# A nanobody against very short patch repair endonuclease

## The starting design and its footprint

The starting design is a 113-residue nanobody (VHH) that sits against helices and adjoining loops of very short patch repair endonuclease from Alphaproteobacteria. All structures and binding outcomes here come from computational prediction, not measurement.

Target sequence: MADTLDKQQRSALMSRIGPSNSKPEMAVRSCLHGLGFRFGLHNSRLLGTPDIVLRKHKTLVFVHGCFWHRHTGCRKATSPKTRVEFWQDKFLANVRRDRRVRRKLRADGWRVITVWECQTVERDRLIKLLARHLSFNRN

Starting nanobody: QVQLQESGGGLVQPGGSLRLSCAASGTTIRFDSLGWYRQAPGKERELVASIFVKSYTVYAESVEGRFTISRDNVKNTLYLQMNSLKPEDTAMYYCRDYESDSWGQGTQVTVSS

Modelled complex:
Amino acid sequence: MADTLDKQQRSALMSRIGPSNSKPEMAVRSCLHGLGFRFGLHNSRLLGTPDIVLRKHKTLVFVHGCFWHRHTGCRKATSPKTRVEFWQDKFLANVRRDRRVRRKLRADGWRVITVWECQTVERDRLIKLLARHLSFNRN
Amino acid sequence: QVQLQESGGGLVQPGGSLRLSCAASGTTIRFDSLGWYRQAPGKERELVASIFVKSYTVYAESVEGRFTISRDNVKNTLYLQMNSLKPEDTAMYYCRDYESDSWGQGTQVTVSS
Repeated sequence: MADTLDKQQRSALMSRIGPSNSKPEMAVRSCLHGLGFRFGLHNSRLLGTPDIVLRKHKTLVFVHGCFWHRHTGCRKATSPKTRVEFWQDKFLANVRRDRRVRRKLRADGWRVITVWECQTVERDRLIKLLARHLSFNRN
Repeated sequence: QVQLQESGGGLVQPGGSLRLSCAASGTTIRFDSLGWYRQAPGKERELVASIFVKSYTVYAESVEGRFTISRDNVKNTLYLQMNSLKPEDTAMYYCRDYESDSWGQGTQVTVSS
């Protein structure tokens, strides 16, 4: 077999783009629809290419994989046991980029919501999370 | 843009009840996702309760079990039934339509002996 590990690591590096229409993303879209919201998808003209755009509410939703985006305290944010320094550098870069993207979007007047993949497993909990975020007001 | 007008506020003793109403007017086509907020003097406006499509509701912890949000889609009216009122419920109460992000002008609720 060709160097499958390098291919998988290359695919993981491209995770900053993220797979569109992933199961976590579809769960979030389903819940937003159930709450009565209209939204657009994957706006590449916005920094970070948010997964979901609630334009009428000036709100962006990022659906983050816990492993790639380093969800603190999450069981899914495991650490690879090989090439440790390489992965630590990539994770650090992801975290810093995510923070910078959120900060810049918020400076442009957007409200930015992050939903972690582990938060999308149970629909009832996901609905409550989204409803609370969407009930808050930027006064 | 939808226009919202709250009513039903007033002075009530602790333990008492009030029912707030929020009437929508203008060219509203939907009255699906709505909320009640309140603002006490010197504090920021805070969520009290929300109601969404299919009557899914969310309550602030401080009012859960005492307040009930509801709506009448025929009359385009949002309600807040407030029971077991406490002095800390004293505030200006506002309704909000989430789709248009419209706010009413508010109705005062004062809970004191």

Numbering is sequential along each chain, with no antibody scheme applied.

The binder's CDR2 covers a largely nonpolar patch. Its Phe52 packs on target Leu35, Phe37 and Ala131, while its Val53, Tyr56 and Val58 touch the surrounding surface. Target Ser135 is hydrogen-bonded by binder Ser50 and, through its backbone, by framework Tyr37. CDR1 meets the target backbone at Leu35 and Gly36, and CDR3 reaches target His57, Ser135 and Asn137. Each mutant is built from the current lead, the best design so far, and compared with it.

## The loops around target Phe37

What is your best estimate: does S33P in CDR1 strengthen, weaken or preserve binding?

It strengthens binding, by this prediction. Binder Ser33 donates or accepts a hydrogen bond at the backbone of target Leu35, whereas Pro33 packs on target Gly36 and Phe37. Binder Val53 gains a backbone-to-backbone hydrogen bond with Leu35, and binder Arg30 no longer sits close to the like charge of target Arg38. A small side chain with more nonpolar surface than serine plausibly suits this spot beside an aromatic ring. S33P is carried forward.

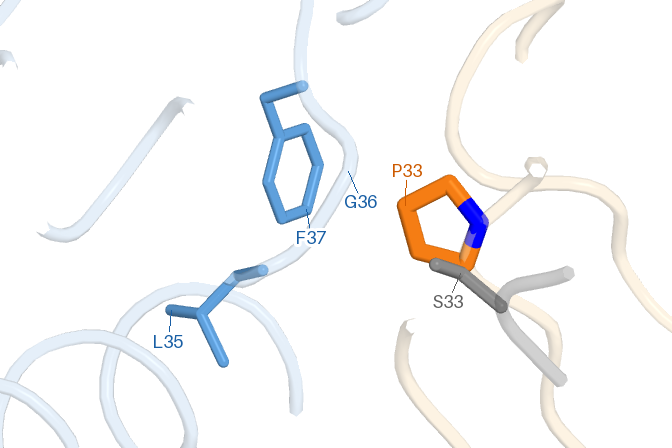
S33P beside target Leu35, Gly36 and Phe37, with the old side chain in gray, the new one in orange and target residues in blue. Throughout, dashed lines are the polar contacts of just the one model drawn; the discussion ignores those that don't recur across predictions.

Compared with the current lead, does F52V+R96E have improved binding?

No, predicted binding declines sharply. The mutant has no reliable pose, so there are no new contacts to inspect. In CDR2, valine replaces the ring that lies on target Leu35, Phe37 and Ala131. In CDR3, glutamate reverses a positive charge near target Arg111, which looks helpful on paper. Any such benefit fails to rescue the pair, and this mutant alone cannot apportion the loss. Neither substitution is kept.

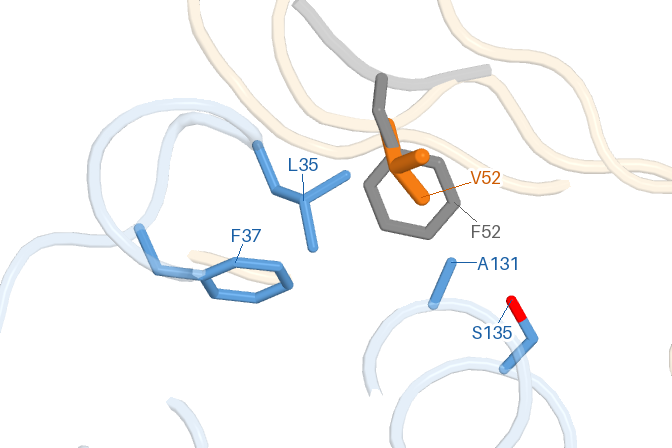
F52V, with the mutant laid onto the earlier pose, near target Leu35, Phe37, Ala131 and Ser135.

Say what D32N+Y98N does to the interaction with the target.

It tightens the modelled interaction. Binder position 32, in CDR1, has no steady target contact before or after. In CDR3, Tyr98 packs on target Phe37 and His57, but the smaller Asn98 only brushes Leu134, Ser135 and Arg138.

The pose shifts. Binder Phe52 now also reaches target Leu134, Lys54 hydrogen-bonds to the backbone of target His33, and Pro33 trades target Gly36 for His57. Binder Val53 loses its packing on Leu35. Removing a bulky ring may let the nanobody settle differently, although the lost negative charge could also matter. Both substitutions join the lead.

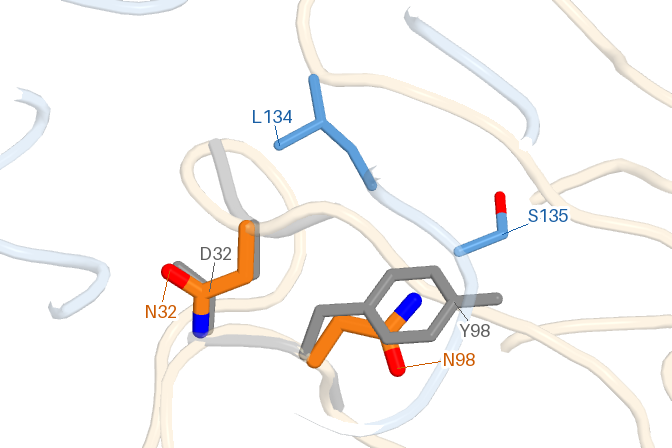
D32N+Y98N, with the old binder laid onto the new pose, near target Leu134 and Ser135.

## CDR2 and neighbouring CDR1

State whether F52Y is favourable or unfavourable for binding.

Strongly unfavourable in the prediction. Binder Phe52 is by now surrounded by target Leu35, Phe37, Ala131 and Leu134, and with tyrosine no dependable pose emerges. The added hydroxyl needs both room and a hydrogen-bond partner, and this nonpolar patch may offer neither. The lead keeps phenylalanine.

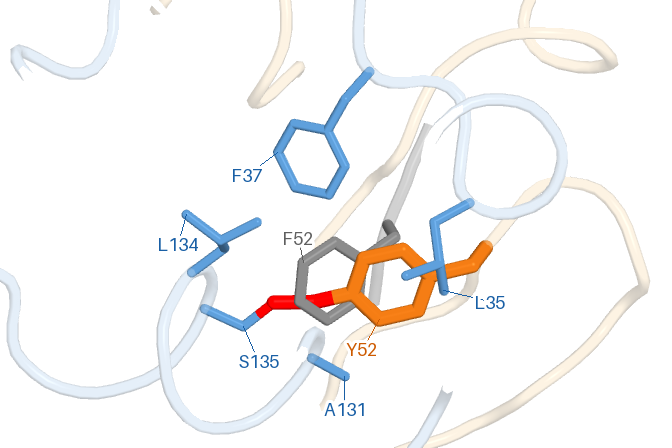
F52Y among target Leu35, Phe37, Ala131, Leu134 and Ser135.

Statement: F52V on its own would impair recognition of the target. True?

True, predicted recognition is severely impaired. Again the binder cannot be placed with confidence. Valine is hydrophobic but short and branched near the backbone, so it probably cannot span the patch that phenylalanine covers. This substitution could therefore account for the earlier F52V+R96E result, leaving the effect of R96E unknown. The lead is unchanged.

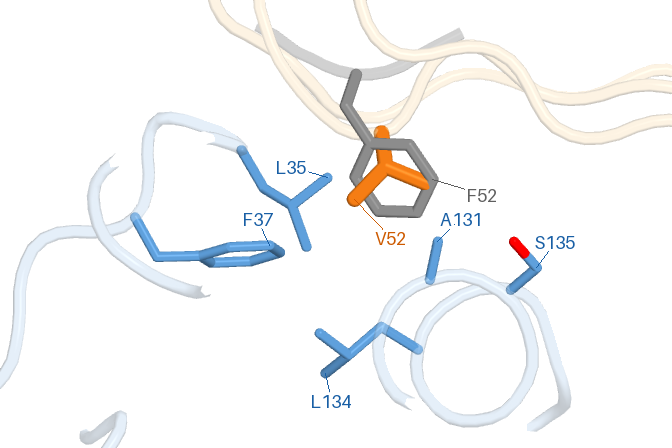
F52V, laid onto the earlier pose, among target Leu35, Phe37, Ala131, Leu134 and Ser135.

Does S50L+S100T bind the target more tightly than the current lead?

No, binding is expected to be far weaker. The mutant yields no trustworthy pose. Binder Ser50 in CDR2 hydrogen-bonds to target Ser135, and leucine replaces its hydroxyl with nonpolar bulk. Ser100 in CDR3 has no steady target contact. S50L is thus the likelier cause, but it is not tested alone. Both are dropped.

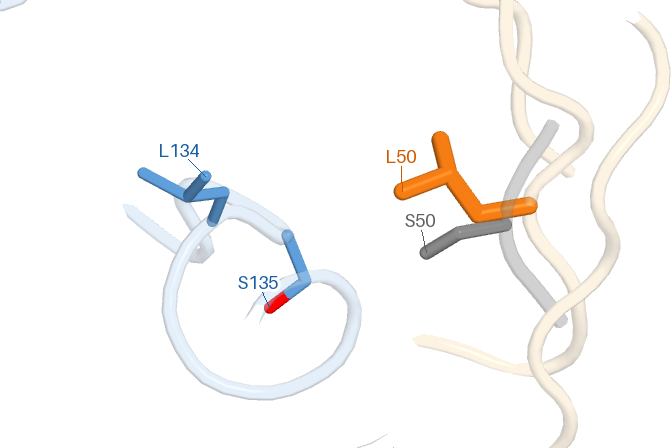
S50L beside target Leu134 and Ser135.

Would you estimate that P33T strengthens, weakens or preserves binding?

It preserves binding, by this estimate. Binder Pro33 packs on target Phe37 and His57, while Thr33 merely grazes Phe37, and binder Glu99 loses its packing on target Lys56. The thinner contacts do not explain the level result. Proline's ring appears dispensable in this background, perhaps because threonine is also compact and partly nonpolar. Pro33 stays.

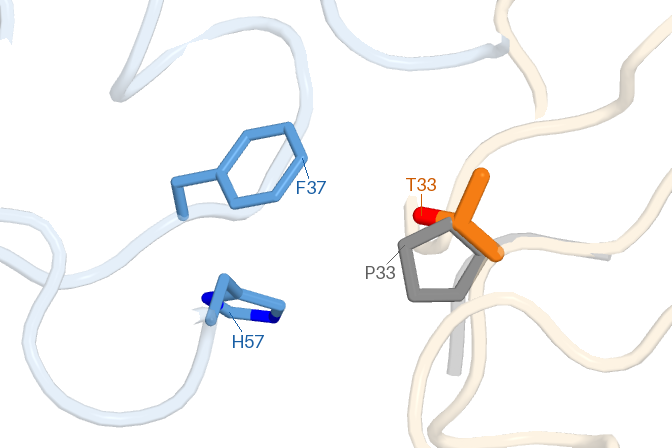
P33T beside target Phe37 and His57.

Does F52N improve binding relative to the current lead?

No, computed binding falls steeply. No convincing pose is found. Asparagine puts a small polar amide where the binder's ring meets target Leu35, Phe37, Ala131 and Leu134. It likely gives up hydrophobic packing while being poorly suited to burial there. The substitution is discarded.

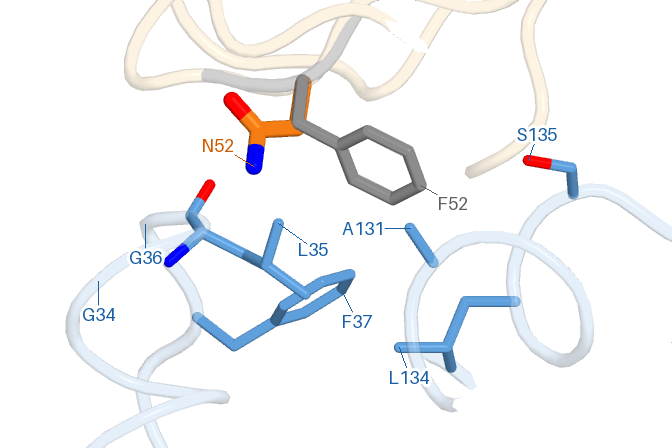
F52N, laid onto the earlier pose, near target residues including Leu35, Phe37, Ala131 and Leu134.

## The rim around target Lys56 and Arg132

What does V53N+E99D do to the interaction?

It greatly loosens the predicted interaction. In CDR2, Asn53 keeps valine's backbone hydrogen bond with target Leu35 and adds packing on Leu35 and Gly36. In CDR3, Asp99 retains glutamate's packing and salt bridge with target Lys56, but loses a backbone hydrogen bond to Arg138.

The clearer losses lie elsewhere: binder Pro33 leaves target His57, Phe52 leaves Leu134, and Lys54 loses its bond to the His33 backbone. These are the contacts that arrived with D32N+Y98N, which suggests that this seating matters. Neither substitution can be singled out, and neither is kept.

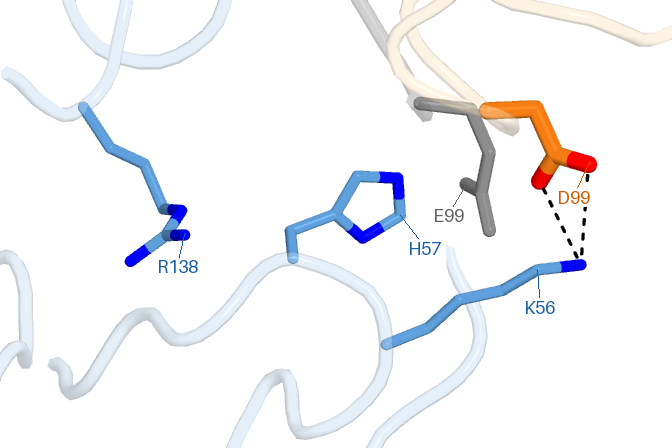
E99D near target Lys56, His57 and Arg138.

Is V58L+E99A favourable or unfavourable for binding?

Favourable, according to the model. In CDR2, Val58 packs on target Ala131 and Arg132, and the longer Leu58 extends that contact along the helix to Lys128. Lysine and arginine have hydrocarbon stems against which leucine can rest. Ala99 gives up the salt bridge with target Lys56 and the backbone bond to Arg138, only lightly touching Lys56 and His57.

Lys56 finds new partners in the binder's Phe31 backbone and Asn32. On the other side of the ledger, binder Tyr59 loses a backbone hydrogen bond to Arg132, and Arg96 lies near the like charge of target Arg111. The gain may come from fuller helix packing, from CDR1 engaging Lys56, or both. The pair enters the lead.

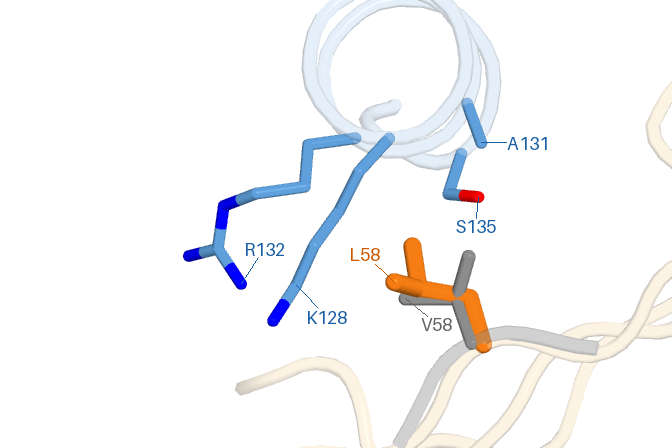
V58L beside target Lys128, Ala131, Arg132 and Ser135.

Statement: N98T would impair recognition of the target. True?

Not true, predicted recognition stays steady. Binder Asn98 skims target His57, Leu134 and Ser135, and Thr98 skims His57, Leu134 and Arg138. With so little contact, these small polar side chains seem interchangeable. The lead retains Asn98.

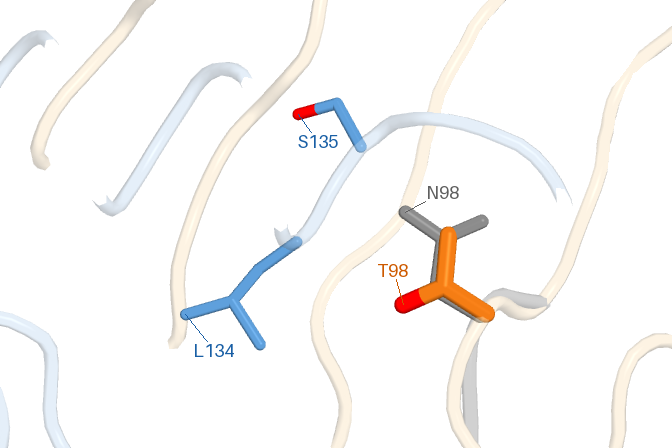
N98T near target Leu134 and Ser135.

Does the F31L mutant bind more tightly than the current lead?

No, modelled binding is essentially unchanged. Binder position 31 hydrogen-bonds to target Lys56 through its backbone, which leucine does just as phenylalanine does. That probably explains why the ring makes little difference. Phe31 remains.

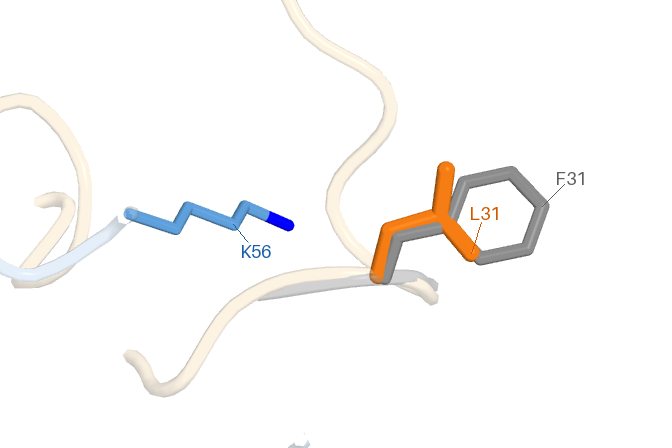
F31L near target Lys56.

By your estimate, does A99Q strengthen, weaken or preserve binding?

It weakens predicted binding considerably. Where binder Ala99 makes only glancing contact, Gln99 packs on target Phe37 and Arg38 and hydrogen-bonds to the Arg38 backbone. The pose moves, however. Binder Pro33, Val53 and Asn98 gain packing on target Gly36, Leu35 and Phe37 respectively, but Phe31 and Asn32 both release Lys56, and Pro33 leaves His57.

Length alone is an unlikely explanation, since an earlier lead carries glutamate here. More plausibly, glutamine's new contacts favour a poorer seating of the whole binder. Ala99 stays.

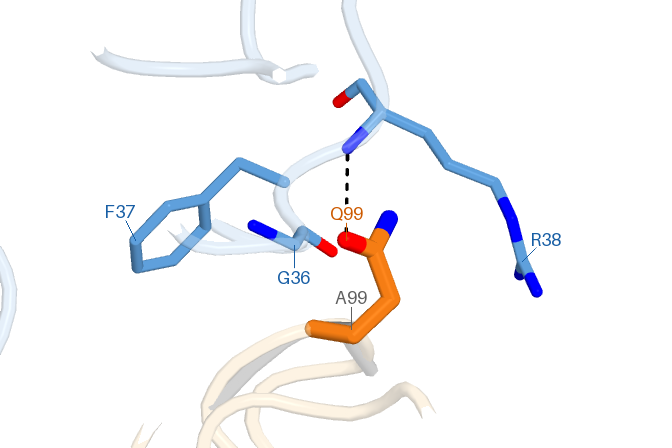
A99Q, with the old binder laid onto the new pose, near target Gly36, Phe37 and Arg38.

## CDR2 along target Leu35

Compared with the current lead, is binding improved by F52L?

No, predicted binding declines markedly. Binder Leu52 still packs on target Leu35, Phe37 and Ala131 but misses Leu134. Nearby, binder Val53 loses its backbone bond with Leu35, and Lys54 its bond to the His33 backbone. Taken with valine, asparagine and tyrosine, this suggests the site needs the size and flat shape of a plain aromatic ring, beyond hydrophobicity alone. Phe52 is retained.

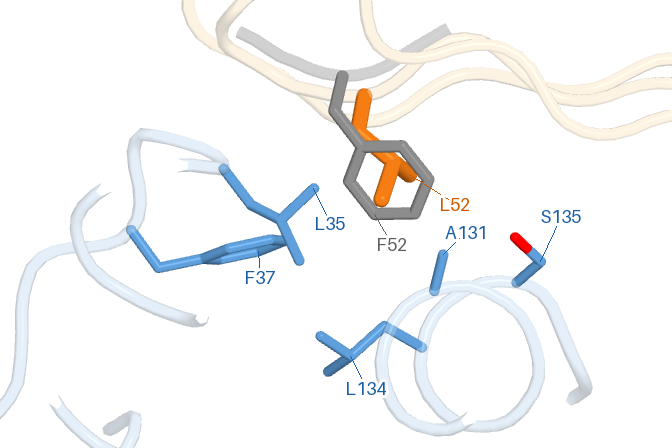
F52L among target Leu35, Phe37, Ala131, Leu134 and Ser135.

Say what K54L+R96V does to the interaction.

It loosens the computed interaction substantially. Binder Lys54 lies along target Gly34, Leu35 and Gly36, hydrogen-bonding to the backbones of His33 and Leu35. Lysine's positive charge generally suits the exposed carbonyls at the end of a helix like this one. Leu54 instead just grazes target Thr4, Leu5 and Gln9.

Val96 removes the like-charge pairing with target Arg111, but also forfeits arginine's hydrogen bond to the Ser135 backbone and its packing on Asn137, leaving a faint touch on Arg138. The pose shifts, and despite some new packing, CDR1 loses its hold on target Lys56 and His57. Either substitution could be responsible, and both are dropped.

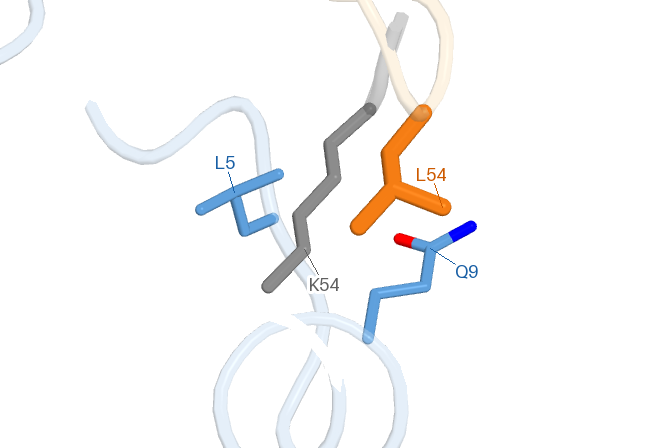
K54L, with the old binder laid onto the new pose, near target Leu5 and Gln9.

## The whole interface

The best design overall carries D32N+S33P+V58L+Y98N+E99A. It is predicted to bind far better than the starting nanobody, with a confidently modelled interface.

Final nanobody: QVQLQESGGGLVQPGGSLRLSCAASGTTIRFNPLGWYRQAPGKERELVASIFVKSYTLYAESVEGRFTISRDNVKNTLYLQMNSLKPEDTAMYYCRDNASDSWGQGTQVTVSS

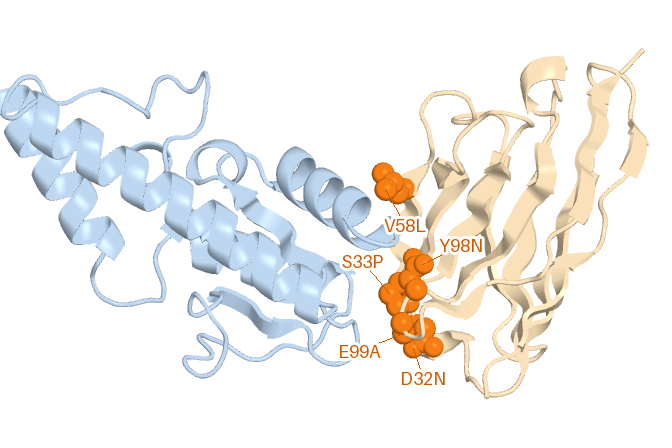
The final complex, with the target in pale blue, the binder in pale orange and the side chains that differ from the start as orange spheres.

Above all, the predictions favour phenylalanine at binder position 52, on target Leu35, Phe37, Ala131 and Leu134. Every smaller or more polar replacement tried does much worse. Around it, they favour nonpolar packing from Val53, Tyr56 and Leu58, and a compact residue at 33, either proline or threonine.

The favoured polar contacts link binder Tyr37, Ser50 and Arg96 to target Ser135, Lys54 to the His33 and Leu35 backbones, and Asn32 and the backbone of position 31 to Lys56. The case for Ser50, Val53, Lys54, Leu58 and Arg96 rests on paired substitutions, so their individual importance is uncertain.

In CDR3, the predictions favour small side chains: asparagine or threonine at 98, and alanine over glutamine at 99. They argue against chasing a local contact, or removing an apparent charge conflict, at the cost of the overall seating that holds CDR2 on the nonpolar patch and CDR1 against Lys56.